# Shaping a nanobody against a Thermoprotei RNA binding protein

A lone aspartate stands out at this site on an RNA binding protein from Thermoprotei. It is the only acidic residue in a largely hydrophobic patch, and its strand continues through valine, isoleucine and glycine to an arginine.

Target sequence: MLRRIGIAHHYTNLKNLVVKLSTVPPLYIPVYTYSMKRVGTIYDVIGRVDSPYGLVRPVSIDQSLLGQSIYVKESDVAKRGRRK

Starting nanobody: EVQLVESGGGLVQPGGSLRLSCAASGRTSSIAATAWYRQAPGKGRELVAGINIFGRIGYADSVKGRFTISRDNAKNTLYLQMNSLRPEDTAVYYCAASLTFRRSELRPRPEDYDYWGQGTLVTVSS

Co-folded model of the target and the binder:
Amino acid sequence: MLRRIGIAHHYTNLKNLVVKLSTVPPLYIPVYTYSMKRVGTIYDVIGRVDSPYGLVRPVSIDQSLLGQSIYVKESDVAKRGRRK
Amino acid sequence: EVQLVESGGGLVQPGGSLRLSCAASGRTSSIAATAWYRQAPGKGRELVAGINIFGRIGYADSVKGRFTISRDNAKNTLYLQMNSLRPEDTAVYYCAASLTFRRSELRPRPEDYDYWGQGTLVTVSS
Repeated sequence: MLRRIGIAHHYTNLKNLVVKLSTVPPLYIPVYTYSMKRVGTIYDVIGRVDSPYGLVRPVSIDQSLLGQSIYVKESDVAKRGRRK
Repeated sequence: EVQLVESGGGLVQPGGSLRLSCAASGRTSSIAATAWYRQAPGKGRELVAGINIFGRIGYADSVKGRFTISRDNAKNTLYLQMNSLRPEDTAVYYCAASLTFRRSELRPRPEDYDYWGQGTLVTVSS
């Protein structure tokens, strides 16, 4: 099962993918397209309380991702438990 | 607009304790991170401890194990419990707030914070 976390927004100059988040996921889990194509790994969340952004280390640069919804697996969310 | 007011500073003997408070008012729901900084005479402001909305807490090495940061969200108040105080802890202590966060780390630069209190003086002297 996939949980939508936001929309791919742009790549930074350092080639990280910025995702405009609607749901804040745990760090250090994989993120995917709807078709289960692996996009990369979320490594940070930044921004304002009402406008968070996820930073993703991508597996490759793919401009076609921009504007697409980005997802996490529900099993990866449950496995992490968010215990820190 | 956010306003920050510190209290609880004073004179204390080495080995003693103080608890600092920082009351936040205004648009407090927009606060994403808060921190305590201190400035000793002739020195720049240094981070003492910080906490963000995800509960990420960090301490300067010089205060680990002696100081505890905490937050009461219902009262919009940030606290710094200072135990085992030393003369080198003497400084003006400032509360700071940022409207932005980084979940994985605290940023140790004063320019990352948007709002500052006026400070409360802590003097540790025998």

The structures and binding changes described here are all computed, and none has been measured. Numbering runs sequentially along each chain and follows no antibody scheme. Each mutant is made from the best design so far, called the parent sequence.

At the start, the nanobody's CDR3 lies along target residues Asp44 to Arg48. Binder Phe101 and Arg103 form backbone hydrogen bonds with target Gly47 and Val45, respectively, while binder Arg102 and Ser104 engage target Asp44. From CDR2, Phe54 rests against target Val24.

## CDR3 along the target strand

L99E, in CDR3, leaves predicted affinity about the same. Binder Leu99 lies against target Arg48, whereas the glutamate only grazes target Gly47, Arg48 and Val49. Opposite charges could attract here, but no salt bridge appears in this model, and the parent sequence keeps its leucine.

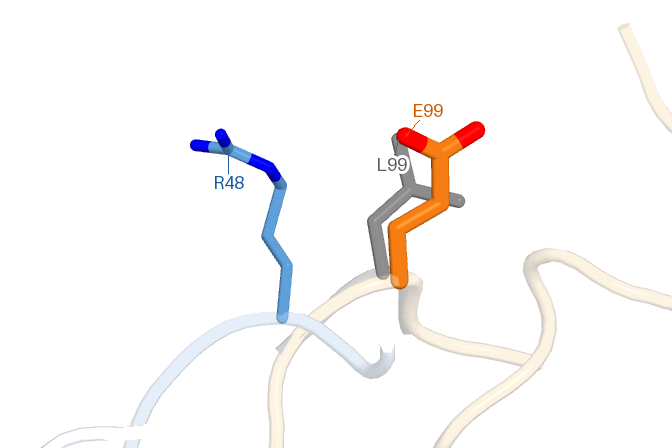
L99E beside target Arg48, with the old side chain in gray, the new one in orange and the target residue in blue. Only one of the repeated predictions is pictured each time, with dashes for its possible hydrogen bonds; the text goes by what most predictions agree on, which may be fewer bonds.

With S29R in CDR1 and T100F in CDR3 together, the modelled interface improves. Binder position 29 only brushes target Val49, as either serine or arginine. Binder Thr100 contacts target Gly47, and the phenylalanine extends that contact to Ile46. A ring covering more hydrophobic surface is a plausible explanation, though this mutant cannot separate the replacements. Both are carried forward.

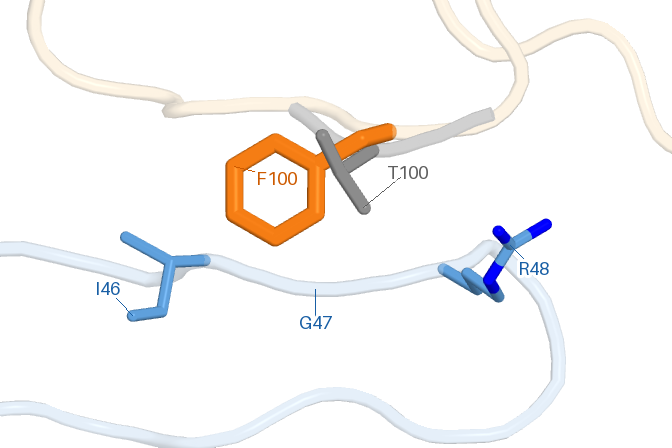
T100F with target Ile46, Gly47 and Arg48.

Combining G58N in CDR2 with R103A in CDR3 makes little difference to predicted affinity. Binder position 58 has no lasting contact with the target in either form. Ala103 retains the arginine's contacts with target Leu27 and Val45, and its backbone still bonds to Asp44 and Val45. It gives up a hydrogen bond to the backbone of target Pro25, but also removes a positive charge near target Arg82. Those effects may offset each other, although G58N complicates the reading. Neither replacement is kept.

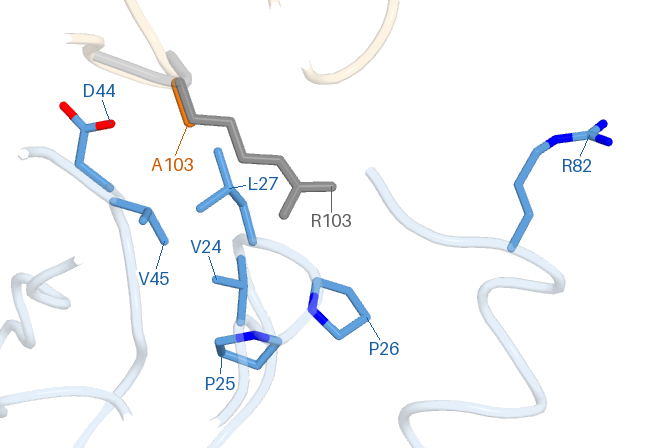
R103A among target Pro25, Leu27, Asp44, Val45 and Arg82.

## CDR1 and CDR3 around target Gly47 and Val49

Predicted affinity falls sharply with I31S in CDR1. Binder Ile31 makes only glancing contact with target Val49, yet the serine mutant cannot be placed reliably on the target. So light a contact does not explain the loss. The isoleucine may help support the nanobody's own loops, and it stays.

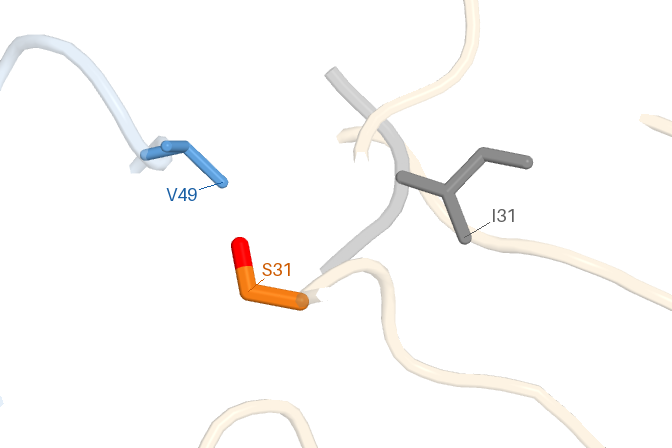
I31S near target Val49, with the mutant laid onto the pose of the parent sequence.

F101I, in CDR3, makes the modelled interface deteriorate severely. Binder Phe101 spans target Val45, Ile46, Gly47 and Arg48, and with isoleucine there is no dependable binding arrangement. Glycine has no side chain, so it probably leaves room for a flat ring to settle against the strand. Isoleucine is also hydrophobic, but its shorter, branched shape may not fit that space. The parent sequence is unchanged.

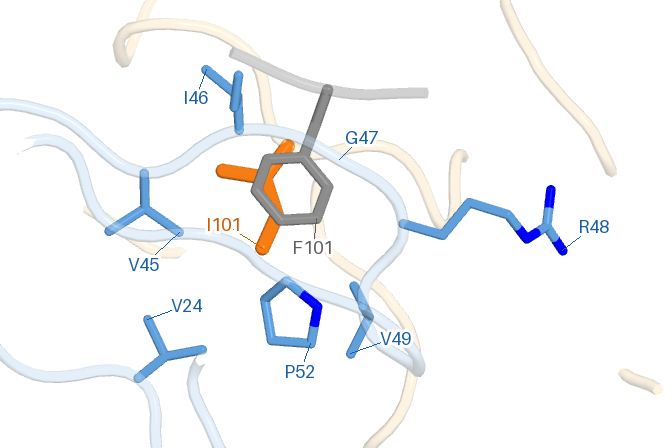
F101I with the target stretch from Val45 to Val49, plus Val24 and Pro52.

When F100T restores the original CDR3 threonine, predicted affinity falls. Contact with target Gly47 survives, but contact with Ile46 is lost. Because binder Arg29 is still present, this mutant isolates position 100 and supports a contribution from the phenylalanine, which is retained. Whether Arg29 adds anything remains open.

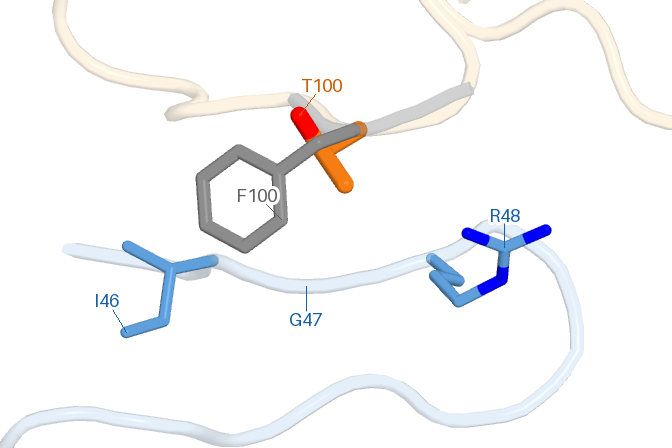
F100T beside target Ile46, Gly47 and Arg48.

A32Y, in CDR1, brings a steep fall in predicted affinity. Binder Ala32 just reaches target Val49, and the tyrosine mutant yields no trustworthy model of the complex. A large ring in place of a methyl group may crowd the target or the neighbouring binder loops. The alanine remains.

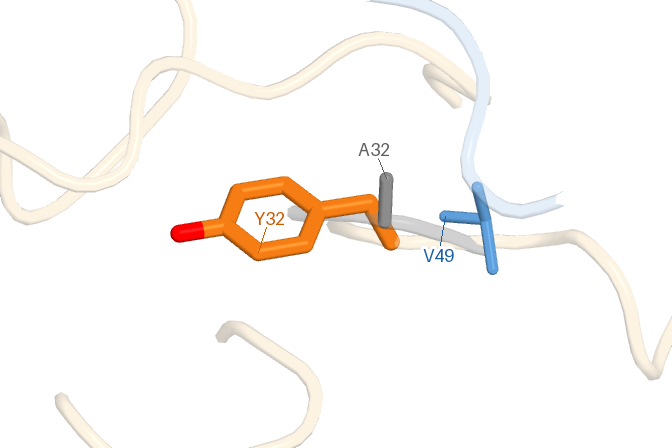
A32Y near target Val49.

## CDR3 around target Leu27 and Asp44

Predicted affinity rises with R103L in CDR3. Leucine keeps the contacts with target Leu27 and Val45, along with the bonds from its backbone to Asp44 and Val45. The hydrogen bond to target Pro25 goes, as does the like charge near target Arg82. A sizeable neutral side chain probably suits this hydrophobic patch while avoiding repulsion. Alanine also removed the charge, but it offers less surface and was accompanied by G58N. Leu103 joins the parent sequence.

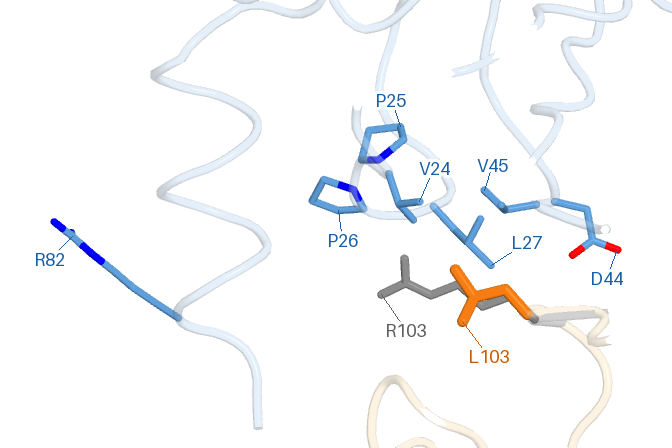
R103L with target Pro25, Leu27, Asp44, Val45 and Arg82.

Under the CDR3 pair F100T and L103A, the modelled interface deteriorates. Binder Thr100 again loses target Ile46, while Ala103 has the same partners as leucine, and binder Arg102 gains packing against target Asp44. F100T was already unfavorable alone, so the cost of the alanine, if any, is unknown. Both replacements are dropped.

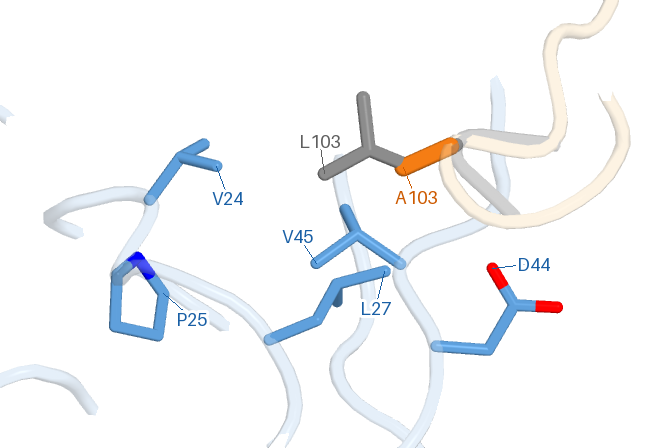
L103A beside target Leu27, Asp44 and Val45.

R102H, in CDR3, causes predicted affinity to fall. Binder Arg102 forms a salt bridge with target Asp44 and leans on Ile46. Histidine keeps the Ile46 contact but offers Asp44 a hydrogen bond in place of the ion pair. Since histidine is shorter and mostly neutral, weaker charge attraction is the likely cause. A new contact between binder Phe101 and target Pro52 does not make up the difference, and arginine stays.

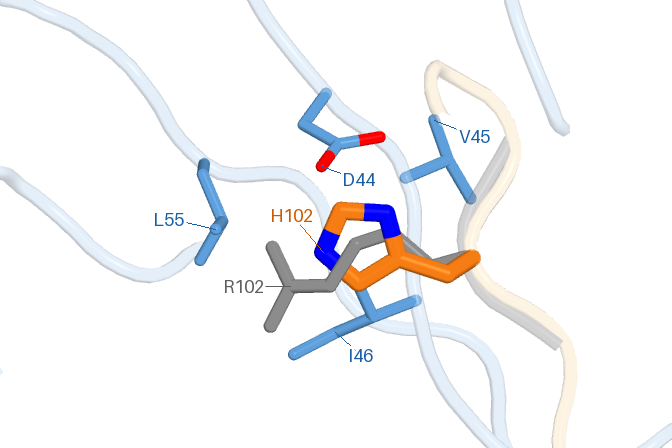
R102H with target Asp44, Val45, Ile46 and Leu55.

The modelled interface deteriorates greatly with S104Y in CDR3. Binder Ser104 sits against target Asp44 and hydrogen bonds to it through both backbone and side chain. The tyrosine mutant finds no convincing position on the target. Tyrosine also has a hydroxyl, but carries it at the far end of a bulky ring, which probably cannot reproduce this close geometry. Serine is retained.

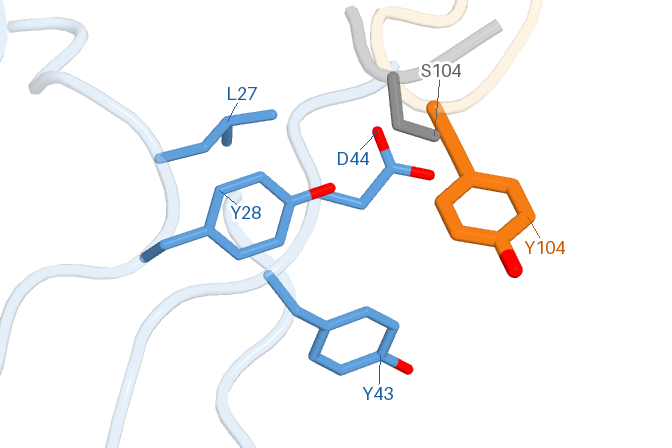
S104Y among target Leu27, Tyr28, Tyr43 and Asp44.

## The strand contacts and their surroundings

With L106I, farther along CDR3, predicted affinity rises. Neither side chain makes persistent contact with the target. Elsewhere, binder Phe100 trades target Ile46 for Arg48, and binder Arg102 adds packing against target Asp44. A subtle shift of the loop is possible, but the contacts do not clearly explain the gain. Ile106 is carried forward.

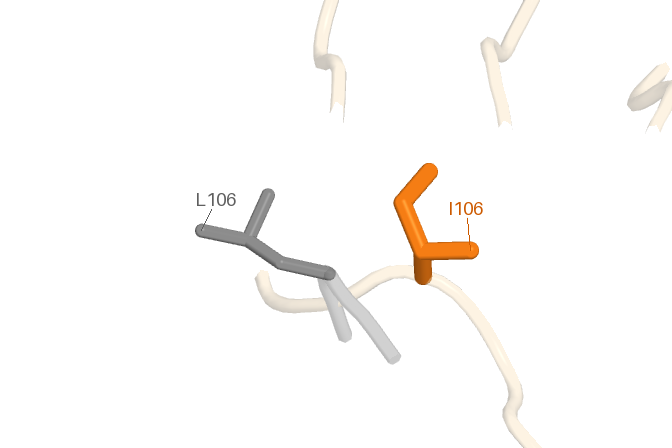
L106I, with no target residue near enough to be drawn.

F101H and R102K, made together in CDR3, send predicted affinity down sharply. In the parent sequence these residues cover the target strand from Asp44 to Arg48 and supply the salt bridge, but the mutant has no reliable placement. Histidine is smaller and more polar than phenylalanine, and lysine keeps the charge without arginine's forked hydrogen bonding group. Either or both could be responsible, and neither is kept.

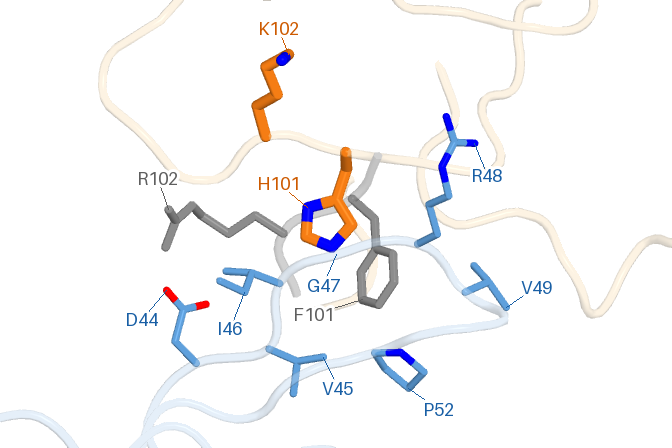
F101H and R102K along target Asp44 to Val49, with Pro52.

On its own, G58N in CDR2 makes the modelled interface deteriorate. Neither residue steadily engages the target, though binder Phe100 loses its contact with target Arg48. Glycine allows unusual backbone shapes and takes up little room, so the effect may be indirect. The earlier neutral pairing with R103A could reflect compensation or simply a different parent sequence. Gly58 stays.

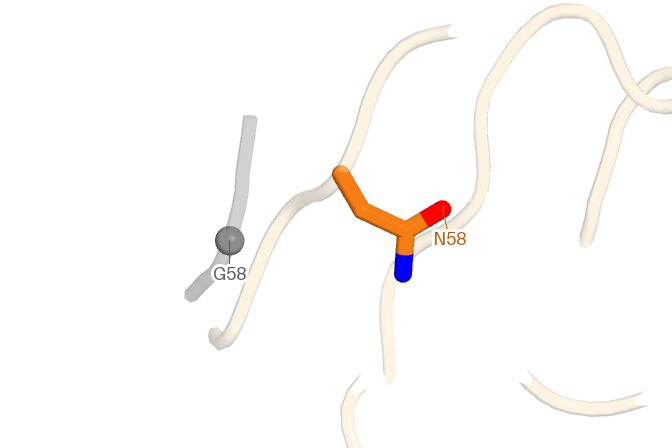
G58N, with no target residue close enough to appear.

L99E, now in the updated CDR3, leaves predicted affinity essentially level. This time the glutamate forms a salt bridge with target Arg48 in place of leucine's packing, while binder Phe100 shifts from target Arg48 to Ile46. An ion pair may only repay the lost packing and the cost of taking charges out of water. With or without the bridge, glutamate shows no advantage, so Leu99 remains.

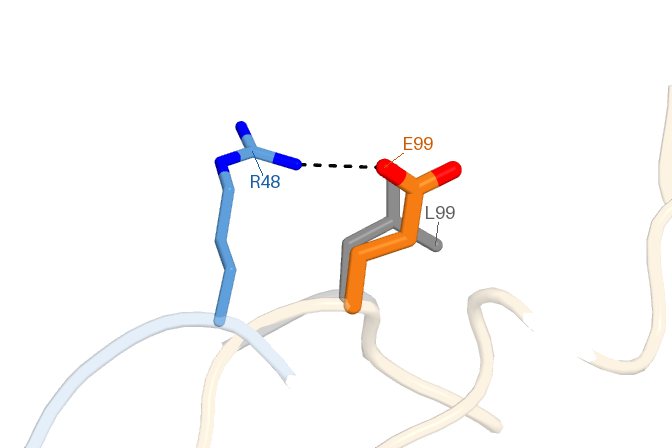
L99E next to target Arg48.

Pairing A32Y in CDR1 with I53W in CDR2 produces a large fall in predicted affinity. Binder Ile53 rests on target Val49 and Ala32 skims it, but with both enlarged, no credible complex emerges. A32Y alone had a similar effect, so this says little about tryptophan at position 53. The parent sequence stands.

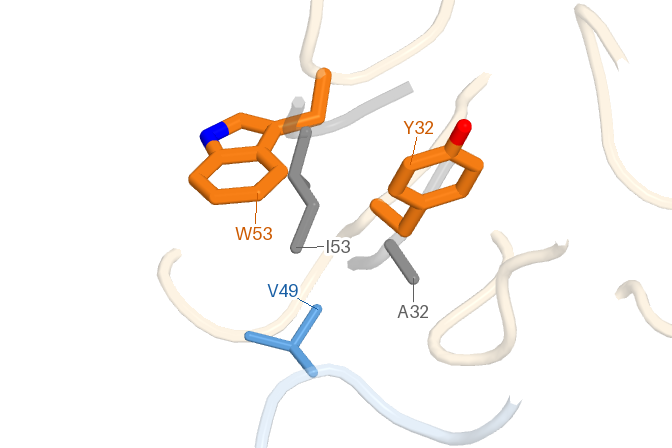
I53W and A32Y around target Val49.

## The whole interface

The best design overall is the one reached with L106I, which also carries S29R, T100F and R103L. Its predicted affinity is far higher than that of the starting nanobody, though confidence in the modelled interface is only moderate.

Final sequence: EVQLVESGGGLVQPGGSLRLSCAASGRTRSIAATAWYRQAPGKGRELVAGINIFGRIGYADSVKGRFTISRDNAKNTLYLQMNSLRPEDTAVYYCAASLFFRLSEIRPRPEDYDYWGQGTLVTVSS

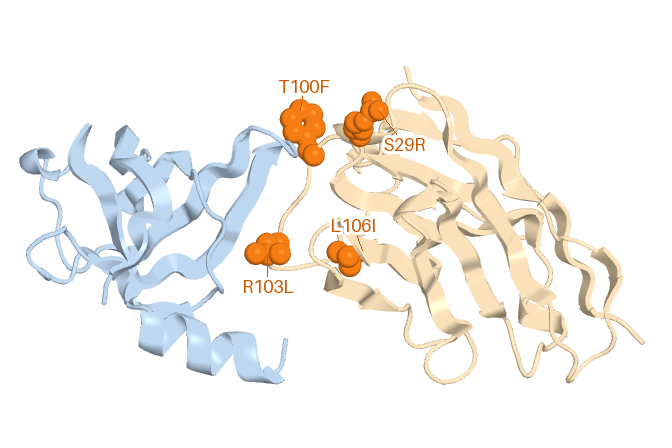
The final complex, with the target in pale blue, the binder in pale orange and the side chains that differ from the start as orange spheres.

The predictions favor a CDR3 that bonds backbone to backbone with target Val45 and Gly47 and covers the surface around them. On the binder, that means phenylalanines at 100 and 101, with leucine at 103 facing target Leu27 and Val45. Target Asp44 is best served by a positively charged arginine at binder position 102 and a small, hydrogen bonding serine at 104. Binder Ile53 and Phe54 add hydrophobic contacts with target Val49 and Val24, while binder position 99 accepts leucine or glutamate.

The models argue against shrinking the binder's Phe100 or Phe101, giving up the salt bridge from 102, or putting a bulky ring at 32 or 104. They also favor keeping Ile31, Gly58 and Ile106, binder residues that matter to predicted affinity despite having little or no contact with the target.